The target is a HicB family antitoxin from a type II toxin-antitoxin system of Roseiconus nitratireducens, and the sequence used here may be a single domain of the protein.

Target sequence: MRRHVFQALLTPDEECGGYTICALHYPGVVSEGETLEEAKEGISEAFLAMLESRVAHGESMMYSDLPVVEQEENSRVIRIVVDG

The site spans several strands and their adjoining loops. It offers nonpolar side chains, among them L9, C22, L24, V30 and V77, alongside the acidic D13, E14, E15 and E32. The binder is a nanobody of 122 residues, numbered sequentially along the chain rather than by an antibody scheme.

Starting nanobody: QVQLVETGGGLVQAGGSLRLSCAASGNIIYVLTMGWYRQAPGKQRELVAAIKIGGSTKYADSVQGRFTISRDNAKNAVYLQMNSLTPEDTAVYFCNAKVLVSVRSGSTSKYWGQGTQVTVSS

Structure prediction before any mutation:
């Protein structure tokens, strides 16, 4: 029941189609999808998996600090909300 | 600054195989999509294969079933296994990557390697 909000970079992929998506402040939290919704779902699942791993190893992951970043031409910084 | 270094090109007889490698180094947060392009003399550069950060792939029709792209995200490396080569595959092969270099700006850029020659003799 904990809500997490983080920034992710969403990038359309001209070569393969669809999108890639990566967390800006959580190394290794990445995903992809054919649609925006699939990419969002994928990175949400990756984020929760990262939290479970870090909690199991005694690391704190209770963040709410979200820096402002500039938008690239064909990439967008979006906010991801995850309930877990 | 980001650099891409290709290896594995060379001369091979028709029907043979080669494996190309490319590693990205420098100030990198993520390597998003990586791929291989090729250019034969007098022709336009064409996509051969690409692979997204999650492993989804795309191949040119002319290489489908003969070439396999793969990546190692821990090494920021991409590989192209080329089987059943024909003289039509003769070209300079270029590694390409779209790279996130700054979390503050969310800035991505495309980088190219210097190219590696693949020559397939009949």

All the structures are computed, and every effect on binding is a prediction drawn from them, with nothing measured. Each round makes replacements in the parent sequence, the best design so far, and is judged against it.

The first round changes K to F at position 58 in CDR2 and S to K at position 107 in CDR3, and the nanobody is less likely to bind, by the model. In the parent, K58 hydrogen-bonds to the backbone of target E15 and rests against C16, while S107 hydrogen-bonds to target E72. The variant cannot be placed on the target with confidence, so what the new side chains do is unknown.

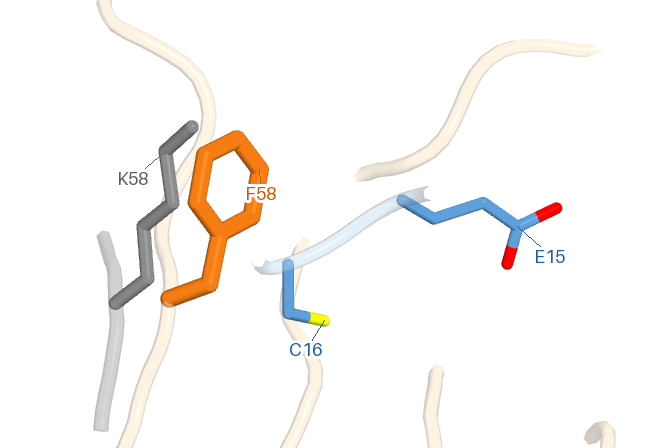
K to F at position 58 near target E15 and C16, with the old side chain gray, the new one orange and target residues blue. Each close-up shows one of several predicted models, with close polar atoms joined by dashes; the description keeps to bonds found in a majority of the models.

Round two replaces G with L at position 54, N with K at 96, G with P at 106 and T with P at 108. Predicted affinity rises sharply. In CDR2, where glycine offered a backbone hydrogen bond to target E32, L54 lays a side chain against S31 and E32. In CDR3, K96 turns a glancing contact with target E15 into a salt bridge, although binder K110 loses its own bridge to that residue.

Positions 106 and 108 previously only skimmed the surface. Now P106 sits against target L9, L24, V69 and V77, and P108 against L9. Proline plausibly suits this nonpolar patch because it supplies a hydrocarbon ring while restricting the loop's flexibility. The four replacements cannot be credited separately, and all enter the parent sequence.

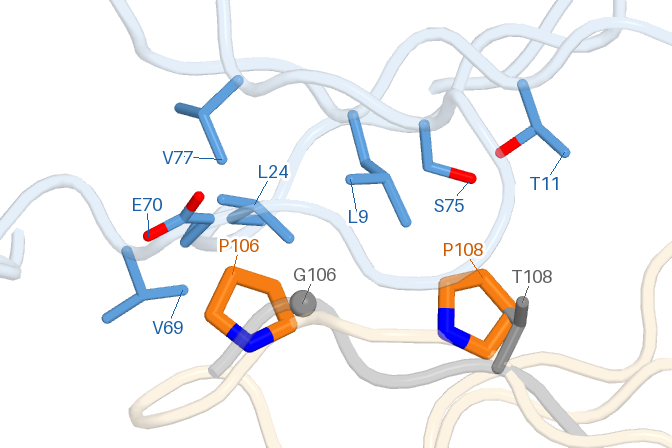
G to P at position 106 and T to P at 108, with target residues including L9, L24, V69 and V77.

Next comes L to S at position 100 in CDR3, which is predicted to bind more weakly. The leucine lies against target L9, which the small, polar serine hardly reaches, and binder V103 also loses its contact with target L24. New polar contacts from binder K52 and K98 apparently do not make up for the lost nonpolar packing.

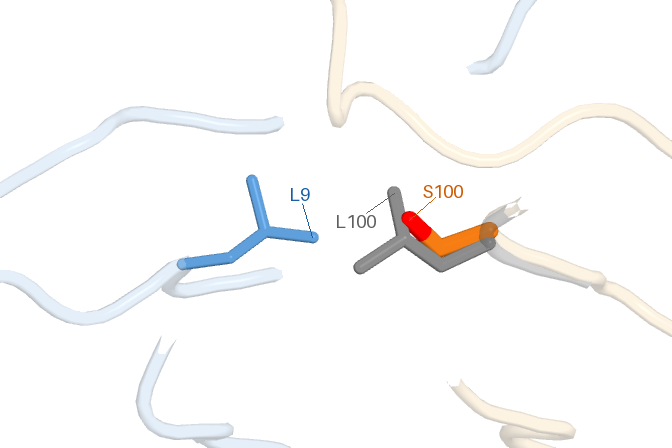
L to S at position 100 beside target L9, with the old binder laid onto the new pose.

Round four combines Y to S at position 30, K to T at 52, S to R at 56 and K to L at 58, and predicted affinity falls. Y30 in CDR1 covers target C22, A23 and V30 and hydrogen-bonds to the backbone of A23 and Y26, whereas serine merely brushes V30. T52 gives up target D13 and G17 but hydrogen-bonds to E32. R56 trades serine's hydrogen bonds to target E32 for a salt bridge and bonds to the backbone of C16 and G17, and L58 stays against C16. Losing the tyrosine is a plausible cause, but the pose shifts and no replacement is isolated.

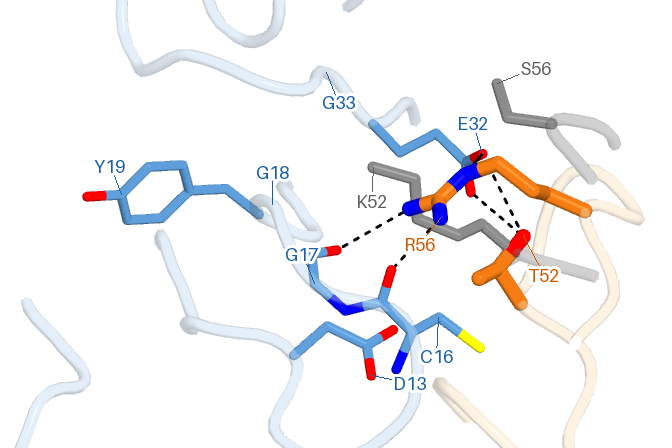
K to T at position 52 and S to R at 56, with target residues including D13, C16, G17 and E32.

With G to L at position 55, S to Y at 56, R to Y at 104 and K to R at 110, the round-five design is predicted to bind more weakly. L55 makes as little contact with target E32 as glycine did. Y56 leans on E32 but lacks both of serine's hydrogen bonds to it. Y104 finds target L66, where arginine only grazed V69, and R110 fails to hold the salt bridge K110 now makes with target E14. The added packing may be a poor exchange for polar bonds to these carboxylates.

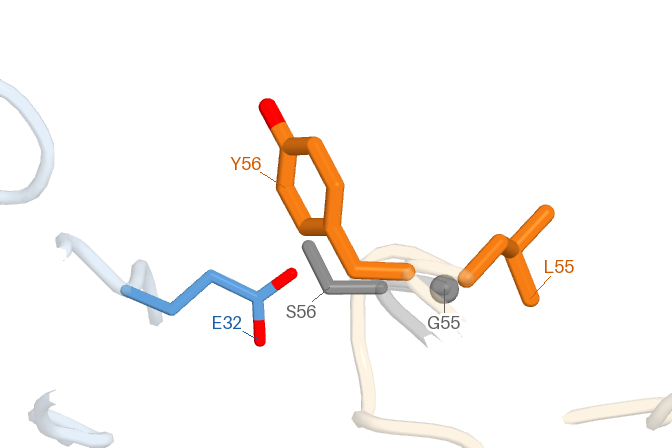
S to Y at position 56 and G to L at 55, beside target E32.

Round six pairs L to I at position 100 with R to K at 104, and the model finds binding less likely. Isoleucine still contacts target L9, and K104 loses only a marginal touch on V69. Elsewhere, binder Y30 loses packing on target A23, S56 its backbone bond to E32, and P106 its contact with V77. Branching closer to the backbone at 100 may alter how the loop sits, though the lysine could also contribute.

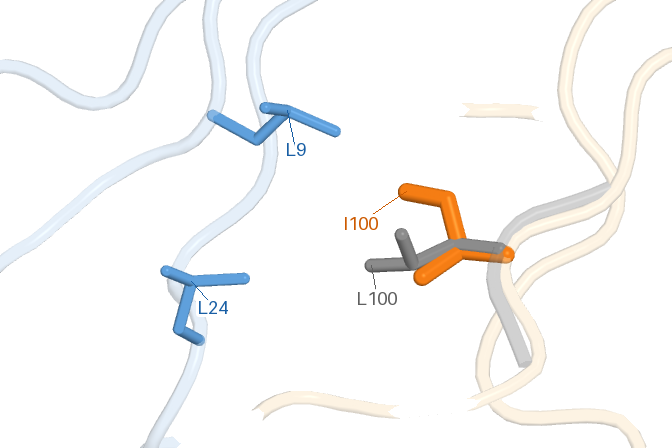
L to I at position 100, with target L9 and L24.

Changing L to A at position 100 alone, in round seven, lowers predicted affinity. The methyl group only just reaches target L9 and V69, while binder P106 comes away from L24 and S56 loses its backbone bond to E32. Since alanine is nonpolar, the serine result probably reflects lost bulk as well as any cost of polarity.

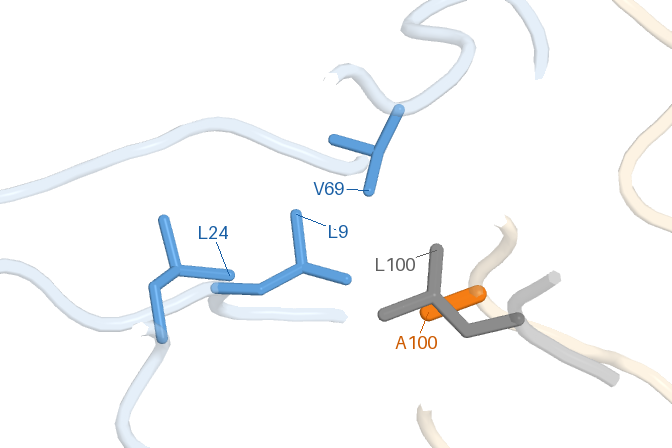
L to A at position 100, with target L9, L24 and V69.

Round eight brings A to Y at position 50, L to I at 54, G to E at 55 and P to K at 106. This design is predicted to bind much more weakly. A50 fits against target E15, while the larger tyrosine engages D13 and C16 instead. The pose shifts, and binder T33 loses its hold on target D13, as L47 does on E15. I54 adds target V30 to its contacts, but E55 brings a negative charge near E32 with hardly any contact. Of proline's four nonpolar partners, K106 keeps only V77. Crowding, repulsion and lost packing could all play a part.

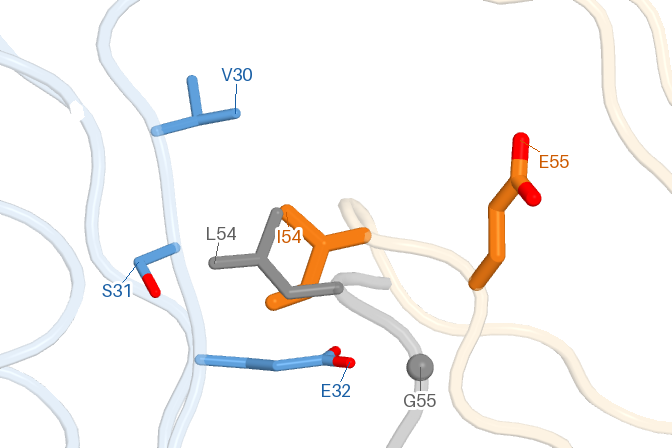
L to I at position 54 and G to E at 55, with target V30, S31 and E32.

In round nine, Y to W at position 30 and G to N at 55 together make the nanobody less likely to bind, by the model. Tryptophan covers target C22, P27, G28 and V30, but loses the backbone hydrogen bonds to A23 and Y26. N55, like glycine, scarcely meets target E32, and binder I53 slips off T20. The inference is that aromatic bulk does not substitute for tyrosine's hydrogen bonding, although the asparagine may share the cost.

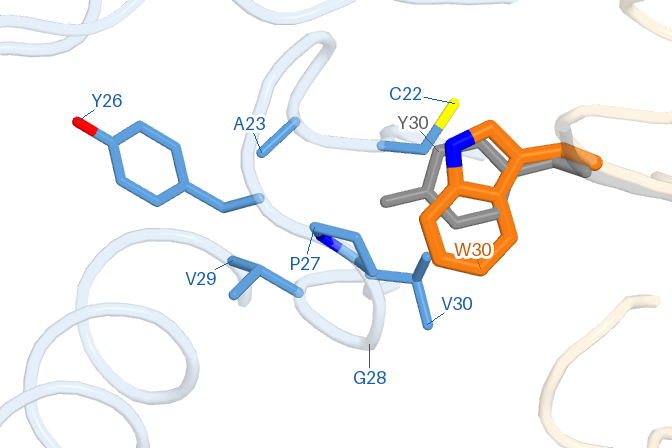
Y to W at position 30, with target residues including C22, A23, Y26, P27, G28 and V30.

Round ten changes L to G at position 100, and predicted affinity drops. With no side chain, the position has no stable contact with the target. The pose moves, giving binder L32 and T33 new contacts along target V30 to E32 but pulling Y30 away from C22 and A23. The leucine seems to help seat the nanobody beyond its own contact with L9.

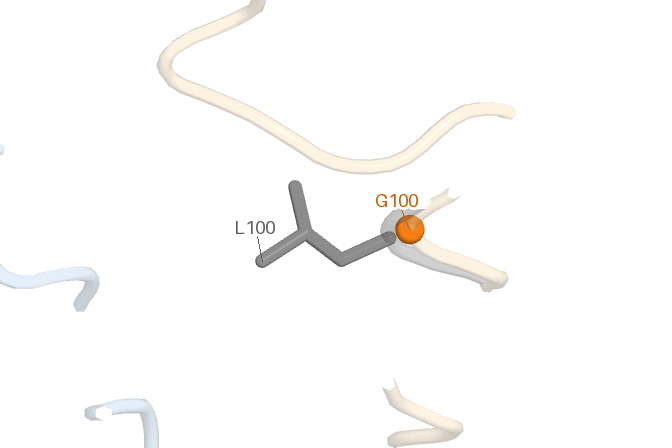
L to G at position 100, with the old binder laid onto the new pose and no target residue near enough to draw.

The round-eleven variant, K to H at position 52 with S to N at 107, is predicted to bind more weakly. K52 lies against target D13, C16 and E32 and bonds to the backbone of G17. Histidine loses that bond but hydrogen-bonds to D13, T20 and E32 and adds packing on Y19 and T20. N107 rests on target E72, where serine made a hydrogen bond. The contacts do not readily explain the result, since the interface looks richer.

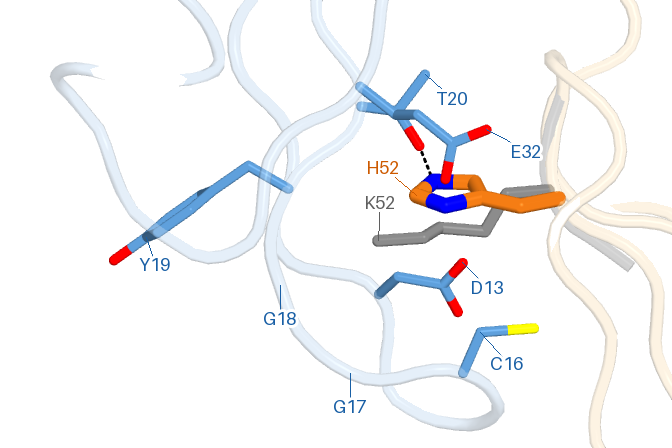
K to H at position 52, with target residues including D13, C16, Y19, T20 and E32.

Round twelve changes only K to D at position 98 in CDR3, and the nanobody is predicted to bind more tightly. In the parent, this lysine makes just fleeting contact with target T11 and P12. The aspartate sits near the like charge of target E15, and binder S56 loses its backbone bond to E32, so the contacts do not account for the gain. D98 joins the parent sequence.

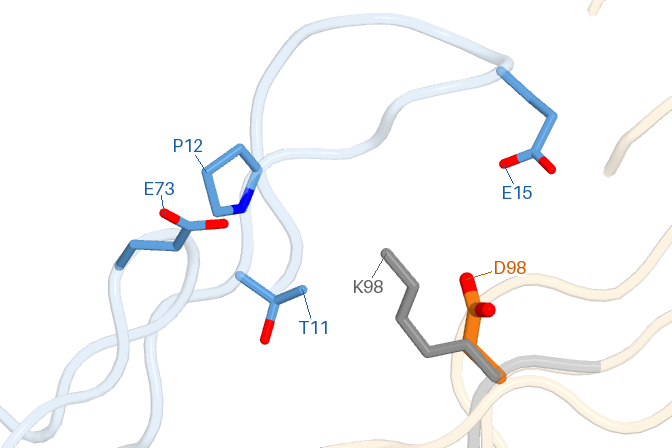
K to D at position 98, with target T11, P12, E15 and E73.

S to N at position 105, in round thirteen, leaves predicted affinity essentially unchanged. Neither side chain holds a lasting contact with the target, consistent with an exposed spot in CDR3. The parent keeps its serine.

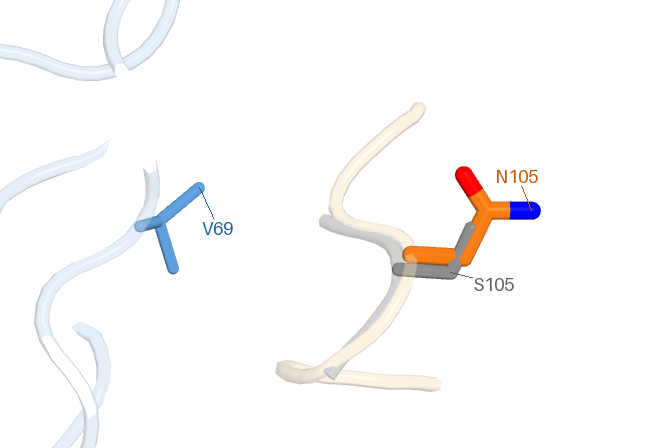
S to N at position 105, near target V69.

Round fourteen makes I to V at position 53 and L to Y at 54, and predicted affinity falls steeply. I53 spans target T20 and V30, while the shorter valine reaches only V30. Y54 retains leucine's contacts with target S31 and E32 and adds a hydrogen bond to the backbone of V30. The lost T20 contact may matter, or the ring may fit poorly, but the contacts alone hardly explain so large a fall.

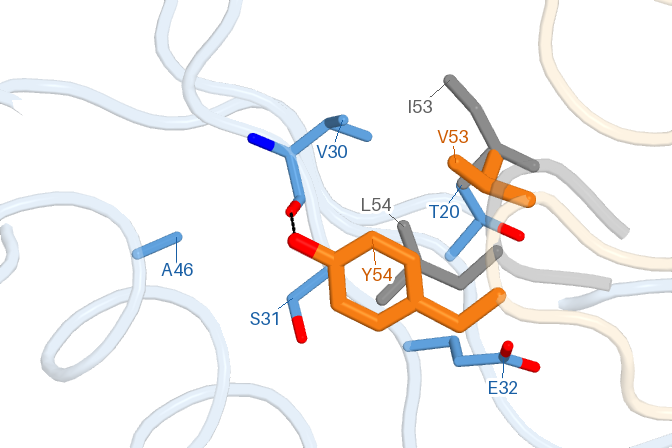
L to Y at position 54 and I to V at 53, with target residues including T20, V30, S31 and E32.

Binding becomes far less likely, by the model, in round fifteen, with Y to L at position 30 and G to K at 55. Leucine keeps only target C22 from tyrosine's set of partners and makes neither hydrogen bond. K55 forms no salt bridge with target E32 and loses the backbone bond glycine makes to it in this parent. Binder L54 also loses its bond to E32, and I53 leaves T20. Both CDR1 and CDR2 seem to loosen, and either replacement could be responsible.

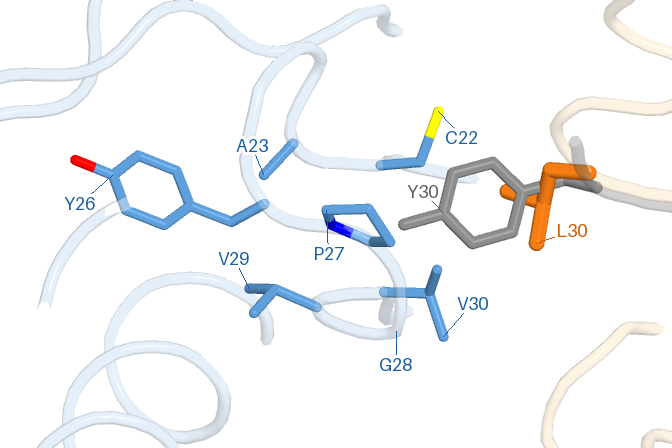
Y to L at position 30, with target residues including C22, A23, Y26 and V30.

Round sixteen tries T to V at position 57 and S to R at 105, and the design is predicted to bind about as well as the parent. Valine, like threonine, only grazes target C16. R105 gains a salt bridge with target E70, but an exposed ion pair competes with water and may be worth little. Neither replacement is kept.

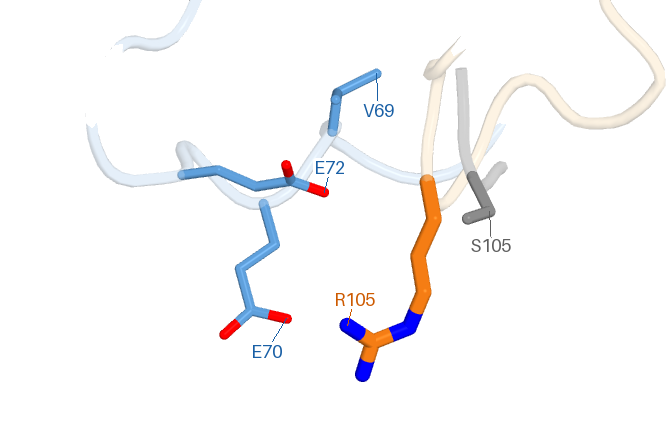
S to R at position 105, with target V69, E70 and E72.

In round seventeen, K to G at position 52 and S to I at 107 raise predicted affinity. Glycine gives up the bond to target G17 and keeps only slight contact with D13, C16 and E32, while binder S56 regains its backbone bond to E32. Position 107 has no persistent target contact in either this parent or the variant. Removing the side chain at 52 may let CDR2 settle, which would fit the designs carrying threonine or histidine there, but none of those changes is made alone. Both replacements are kept.

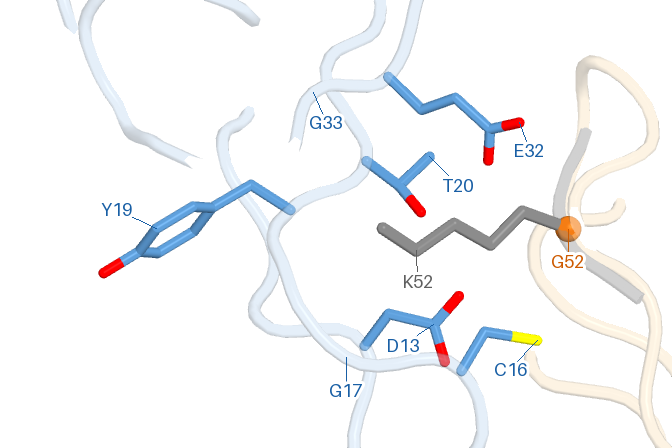
K to G at position 52, with target residues including D13, C16, G17 and E32.

This is the best design of the run, with a confidently modelled interface and a predicted affinity far above that of the start. Its new residues are G52, L54, K96, D98, P106, I107 and P108.

Final nanobody: QVQLVETGGGLVQAGGSLRLSCAASGNIIYVLTMGWYRQAPGKQRELVAAIGILGSTKYADSVQGRFTISRDNAKNAVYLQMNSLTPEDTAVYFCKADVLVSVRSPIPSKYWGQGTQVTVSS

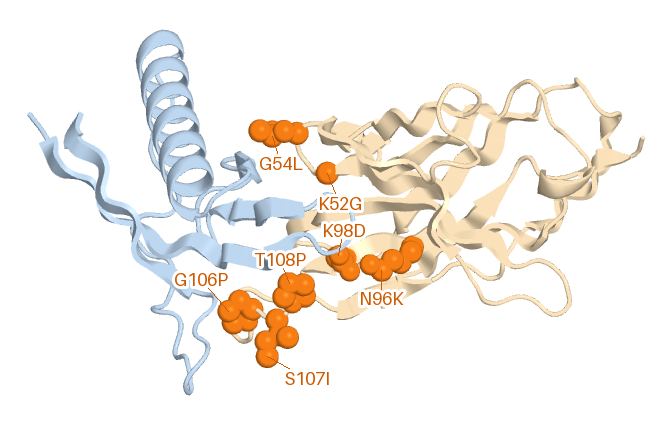
The final complex, with the target pale blue, the binder pale orange and side chains that differ from the start as orange spheres.

For this target, the predictions favor nonpolar cover of L9, L24 and V77, supplied by binder L100, V103, P106 and P108. Leucine at 100 has the most direct support, since serine, alanine and glycine each weaken predicted binding on their own. In CDR1 they favor tyrosine at 30, which both packs on target C22, A23 and V30 and bonds to the backbone. In CDR2 they favor aliphatic I53 and L54 over target T20 and V30 to E32, with small residues at 50, 52, 55 and 56, the last a serine bonded to E32. These preferences largely rest on combined replacements.

The acidic residues are met by well-placed partners: binder T33 at target D13, Y37 and K96 at E15, and K110 at E14, with K58 lying against E15 and C16. Positive charge is not favored everywhere, as aspartate is preferred to lysine at 98 and arginine at 105 brings no evident gain. The predictions argue against shrinking position 100, giving up the tyrosine at 30, crowding CDR2 with larger side chains, or assuming that more contacts mean tighter binding.